Substitutions in a minibinder against a DUF2294 domain-containing protein

The binder covered a mostly helical surface of a DUF2294 domain-containing protein from a Syntrophomonadaceae bacterium, where a patch of leucine, methionine and valine side chains was bordered by charged residues. All structures and binding changes described here were computed, and none was measured in the lab.

Target sequence: MRVKIEGEISRAMTKYYREMLGKGPEETKVYIIEDMVLVRFRGILTRKEQQLVRTQRGCELVKEMRQVLRDSNIDEEERIIMDCTGFQVISSHCDLSTKTGEMVLIFIMDQNVGRIFSGKSCGKEMVISRHPL

Starting minibinder, 71 residues: SSSIVEVFEEFFKSADSIEELEDAAGYLLEYIMIFLRRIRRRGGKISKEEAEEFKKMMKFYEKIVKKIESQ

The binder's first helix laid Ile4, Val7, Phe8 and Phe11 along the target between Arg57 and Met65. Its second helix set Tyr27 among target residues including Leu52, Leu61 and Val62, with Tyr31 and Ile34 continuing toward the target's Leu69 and Met20. Each mutant was made from, and compared with, the best design so far, called the parent.

Changing binder phenylalanine 8 to alanine was expected to weaken binding greatly. In the parent, this first-helix ring rested on the target's Leu61, whereas the mutant could not be placed reliably on the target. A methyl group was probably too small to cover the leucine.

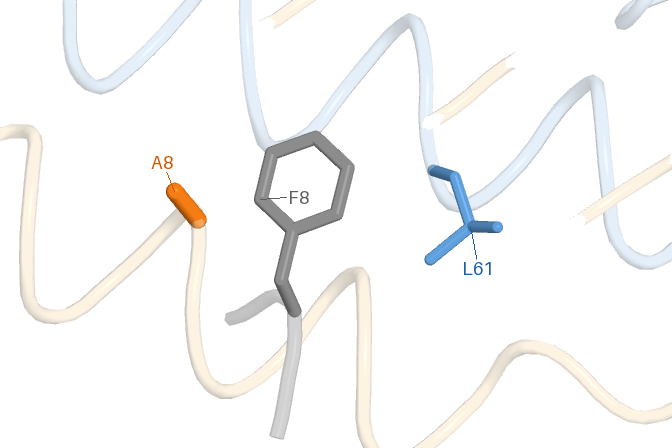
Phenylalanine 8 to alanine, with the old side chain in gray, the new one in orange and the target's Leu61 in blue. Throughout, dashed lines are the polar contacts of just the one model drawn; a bond that most other predictions lack is treated as absent in the text.

The predicted outcome of glutamate 30 to glutamine was a less stable complex. On the second helix, Glu30 touched and hydrogen-bonded to the target's Thr46, close to the like charge of target Glu49. Glutamine kept the Thr46 contacts and removed that apparent repulsion, so the local contacts did not explain the loss. Farther along, binder Arg41 stopped touching target Tyr16.

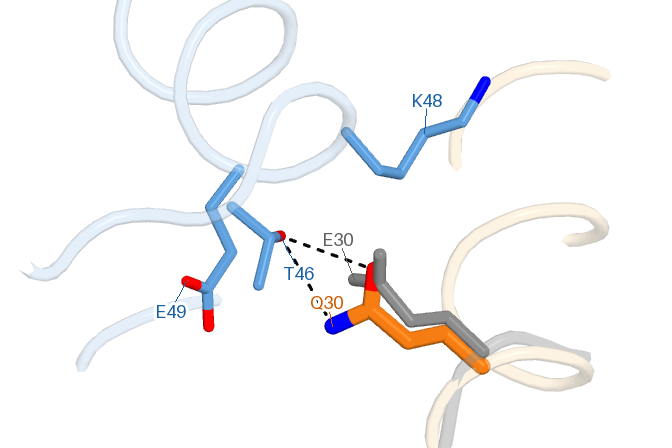
Glutamate 30 to glutamine beside the target's Thr46, Lys48 and Glu49.

Against the target, the arginine 38 to methionine mutant was predicted to perform better than the parent. Arg38, on the second helix, had leaned on target Ser72. Methionine lay against target Met20 instead, and binder Arg37 gained contact with target Gly22. A flexible, uncharged side chain plausibly suited this edge of the hydrophobic patch better. This mutant became the parent.

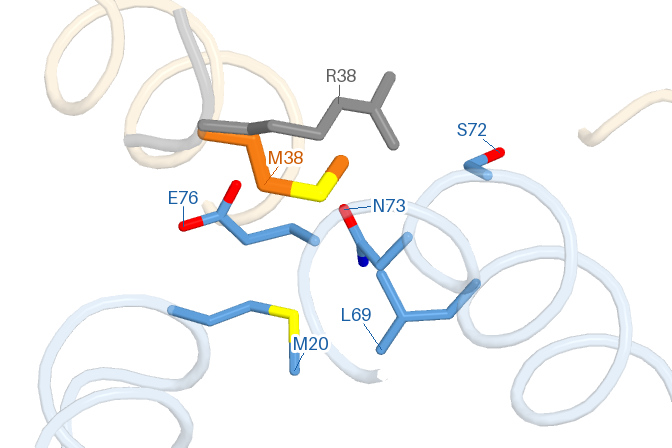
Arginine 38 to methionine among the target's Met20, Leu69, Ser72, Asn73 and Glu76.

Looked at phenylalanine 11 to arginine. The predicted call was sharply reduced binding. Phe11, on the first helix, had covered the target's Arg57 and Leu61 and made a backbone hydrogen bond to Arg57. No dependable arrangement of the mutant complex emerged. Trading an aromatic ring for a positive charge beside a target arginine likely cost packing and added repulsion.

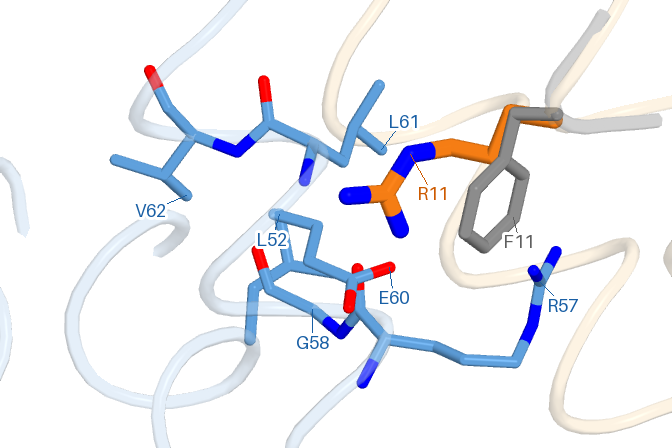
Phenylalanine 11 to arginine, overlaid on the parent's pose, near the target's Leu52, Arg57 and Leu61.

Relative to the parent, phenylalanine 8 to tryptophan weakened the modelled association. In this parent Phe8 touched both Leu61 and Met65 of the target, and so did tryptophan. Elsewhere, binder Met38 picked up target Asn73 while binder Arg37 lost target Gly22. The larger ring may have shifted how the binder sat without reaching any new partner itself.

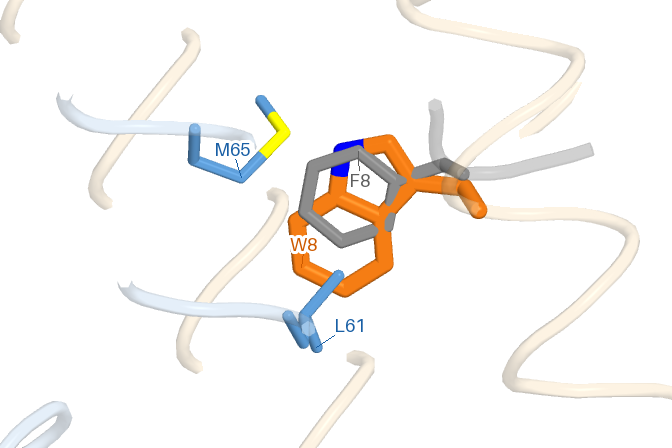
Phenylalanine 8 to tryptophan with the target's Leu61 and Met65.

Isoleucine 4 to glutamine was expected to weaken binding severely. Near the start of the first helix, Ile4 had nestled against the target's Met65 and Val68. With glutamine, the binder's placement became uncertain. A polar amide was presumably a poor match for these nonpolar side chains, which offered little to replace its hydrogen bonds to water.

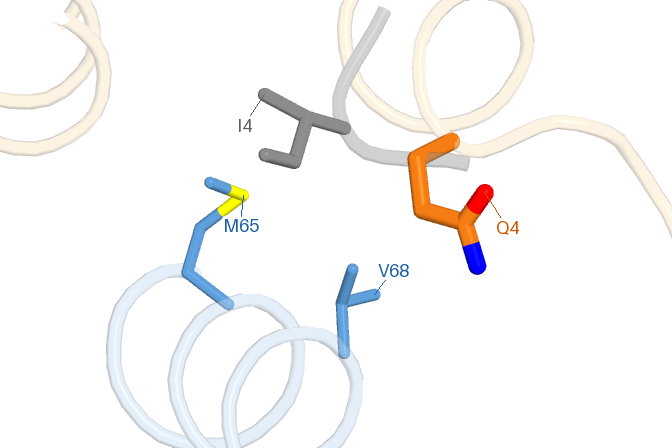
Isoleucine 4 to glutamine, overlaid on the parent's pose, beside the target's Met65 and Val68.

The computed outcome of arginine 41 to glutamine was a destabilized complex. From the second helix, Arg41 had lain against target Tyr16 and formed salt bridges with target Glu19 and Glu76. Glutamine touched the target's Tyr16, Glu19 and Met20, hydrogen-bonding to Glu19 and the Tyr16 backbone. Binder Arg37 moved from target Gly22 to Met20, and binder Met38 reached target Ser72. These new contacts apparently did not make up for losing a positive charge between the glutamates.

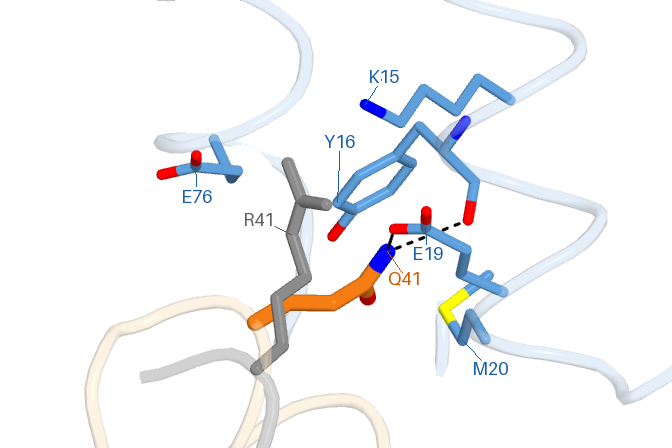
Arginine 41 to glutamine among the target's Tyr16, Glu19, Met20 and Glu76.

The serine 3 to tyrosine mutant performed worse than the parent against the target in the prediction. Ser3, in the loop preceding the first helix, had no consistent contact with the target. Tyrosine reached target Val68, but binder Arg37 lost its contact with target Gly22. Added bulk at one end of the interface may have disturbed the fit elsewhere.

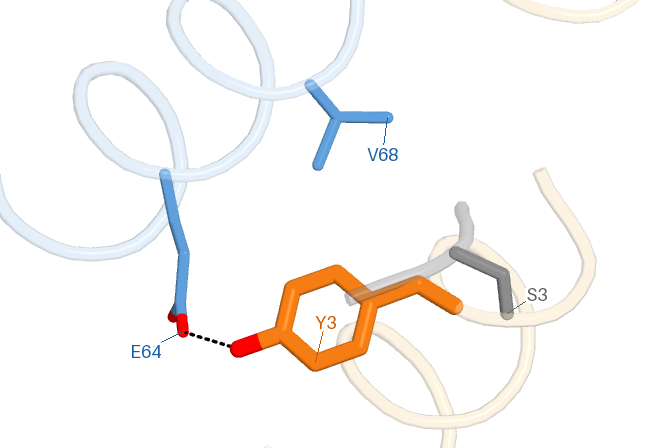
Serine 3 to tyrosine near the target's Glu64 and Val68.

Looked next at alanine 15 to aspartate, and the predicted call was reduced binding. Ala15, in the loop after the first helix, only grazed target Arg57, and aspartate found no lasting partner. Binder Asp16 gained a salt bridge to Arg57, while binder Ser14 lost its hydrogen bond to it. That exchange seemed unfavorable, suggesting that the way the arginine was held mattered more than extra negative charge nearby.

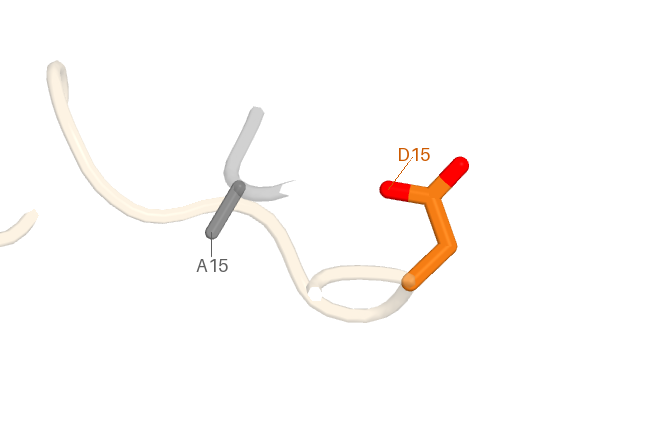
Alanine 15 to aspartate, with the parent overlaid on the mutant's pose and no target residue near enough to draw.

Relative to the parent, glutamate 30 to arginine greatly weakened the predicted association. Glu30 had supplied packing and a hydrogen bond to target Thr46, and the mutant yielded no trustworthy binding arrangement. A longer, positive side chain may have fitted badly near the target's Lys48 and Arg66. Together with the milder loss for glutamine, this suggested that the negative charge was useful here.

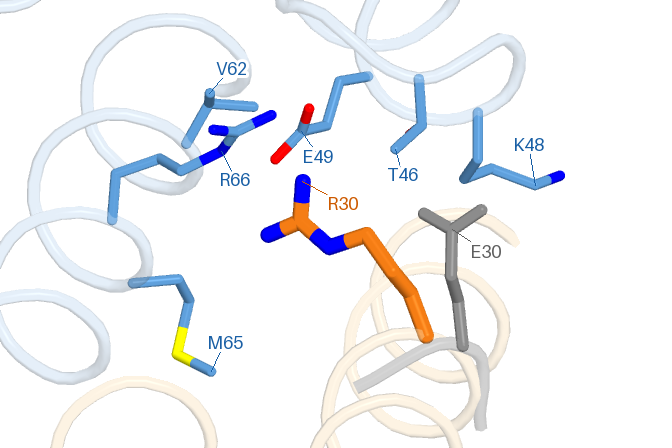
Glutamate 30 to arginine, overlaid on the parent's pose, near the target's Thr46, Lys48, Glu49 and Arg66.

Phenylalanine 8 to threonine was expected to weaken binding by a wide margin. Where the ring had spanned the target's Leu61 and Met65, threonine merely brushed Met65. With alanine and threonine both very costly and tryptophan less so, the site appeared to need a large hydrophobic group, with phenylalanine the best fit of those tried.

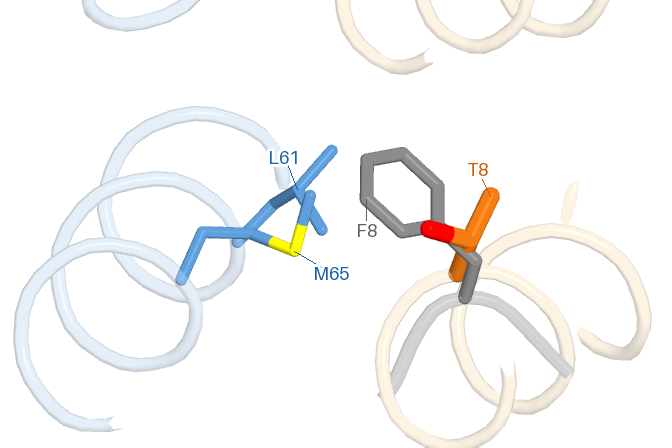
Phenylalanine 8 to threonine with the target's Leu61 and Met65.

The modelled outcome of serine 17 to glycine was a more stable complex. Neither residue made sustained contact with the target from this position in the loop between the first and second helices. Well away from it, binder Arg37 gained a hydrogen bond to the backbone of target Met20. Glycine can adopt backbone angles that are difficult for other residues and might have let the helices settle differently, though the contacts did not establish this. The mutant became the parent, carrying Gly17 along with Met38.

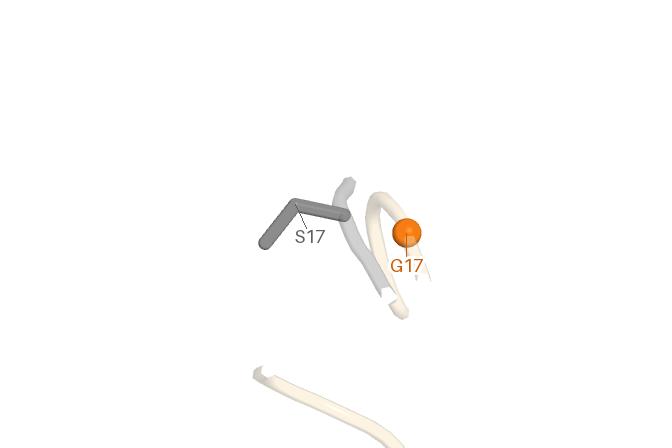
Serine 17 to glycine, with no target residue near enough to draw.

Against the target, the phenylalanine 11 to tyrosine mutant was computed to perform worse than the parent. Tyrosine preserved the packing against target Arg57 and Leu61 and the backbone hydrogen bond to Arg57, and binder Val7 and Phe8 both gained contact with target Met65. The contacts therefore gave no clear reason for the decline. One possibility was the cost of partly burying a hydroxyl group without a partner.

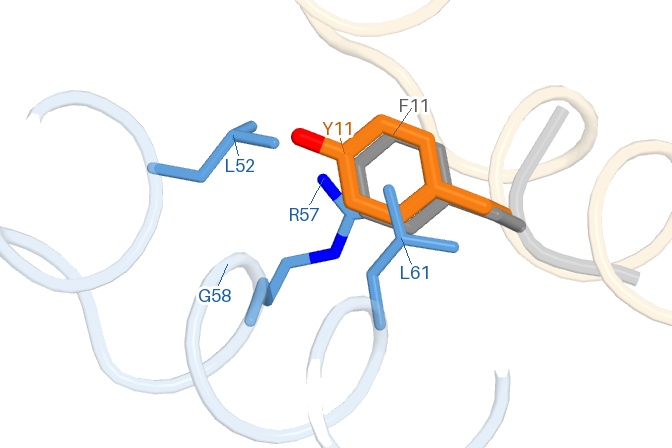
Phenylalanine 11 to tyrosine beside the target's Leu52, Arg57, Gly58 and Leu61.

Looked at aspartate 23 to phenylalanine. The prediction was a large reduction in binding. Asp23, early in the second helix, had only skimmed target Leu52, while the new ring lay against target Gln51. That small change in contacts did not account for so large a loss. The ring may have been too bulky for this spot, or the aspartate's charge may have helped indirectly.

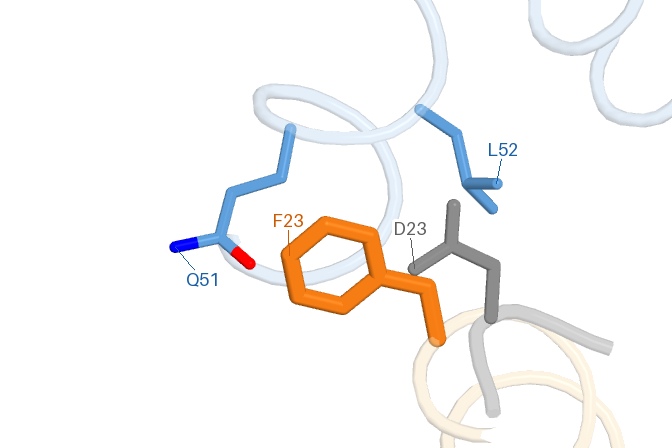
Aspartate 23 to phenylalanine next to the target's Gln51 and Leu52.

Compared with the parent, isoleucine 4 to methionine weakened the computed association. Methionine kept the contact with target Met65 but gave up Val68. Binder Val7 and Phe8 gained contact with Met65, and binder Glu30 was no longer close to target Glu49, but binder Arg37 lost its hydrogen bond to the backbone of target Met20. The loss was smaller than with glutamine, suggesting that hydrophobicity mattered most here and that isoleucine's branched shape refined the fit.

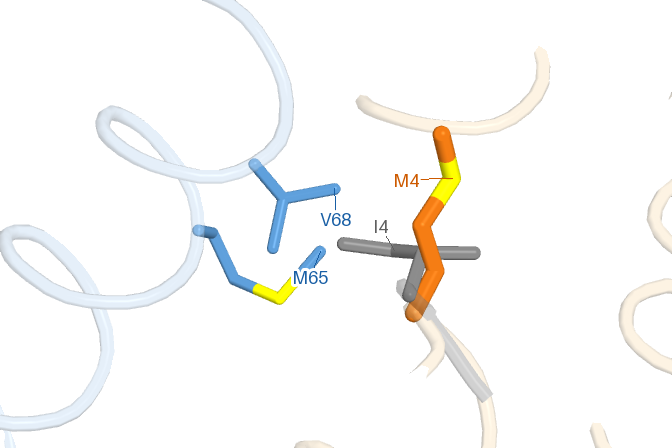
Isoleucine 4 to methionine with the target's Met65 and Val68.

Serine 14 to alanine was expected to weaken binding. At the end of the first helix, Ser14 had hydrogen-bonded to target Arg57, whereas alanine, lacking the hydroxyl, made only glancing contact with it. The same bond had disappeared in the alanine 15 to aspartate mutant, and both results pointed to its being useful.

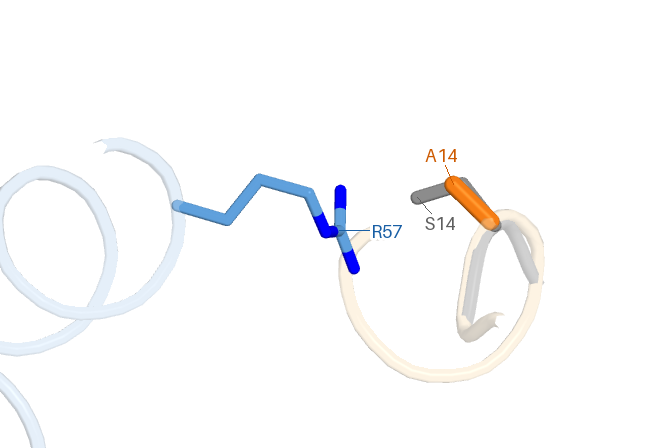
Serine 14 to alanine beside the target's Arg57.

The best design overall combined arginine 38 to methionine with serine 17 to glycine. It was predicted to bind far better than the starting design, and its interface was modelled with confidence.

Final sequence: SSSIVEVFEEFFKSADGIEELEDAAGYLLEYIMIFLRMIRRRGGKISKEEAEEFKKMMKFYEKIVKKIESQ

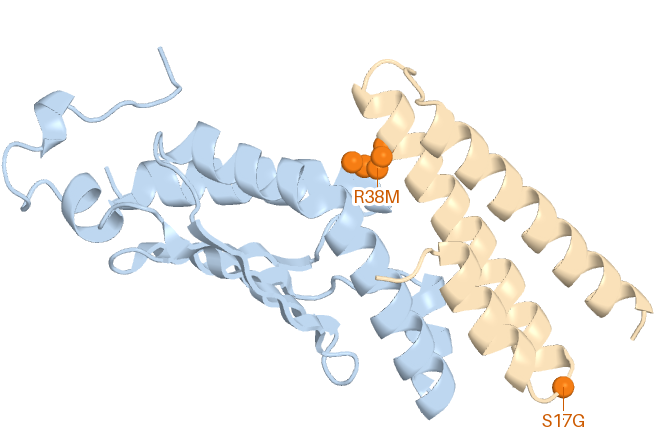
The whole final complex, with the target in pale blue, the binder in pale orange and the changed residues Gly17 and Met38 as orange spheres.

Taken together, the predictions favored closely fitted hydrophobic side chains over the target's Leu61, Met65 and Val68: a branched isoleucine at binder position 4 and phenylalanines at 8 and 11. They also favored methionine over arginine at 38, facing target Met20. Binder Tyr27, Tyr31 and Ile34 covered much of the remaining patch, but were never varied, so their preferences stayed untested.

Around that patch, the predictions favored a binder with a serine hydroxyl at 14 for target Arg57, a glutamate at 30 by target Thr46, and an arginine at 41 for target Glu19 and Glu76, along with glycine in the loop at 17. They ran most strongly against small residues at 8, a polar amide at 4, arginine at 11 or 30, and phenylalanine at 23. Larger rings at 8 and 11, tyrosine at 3 and aspartate at 15 were also disfavored, even though each brought new contacts somewhere in the interface.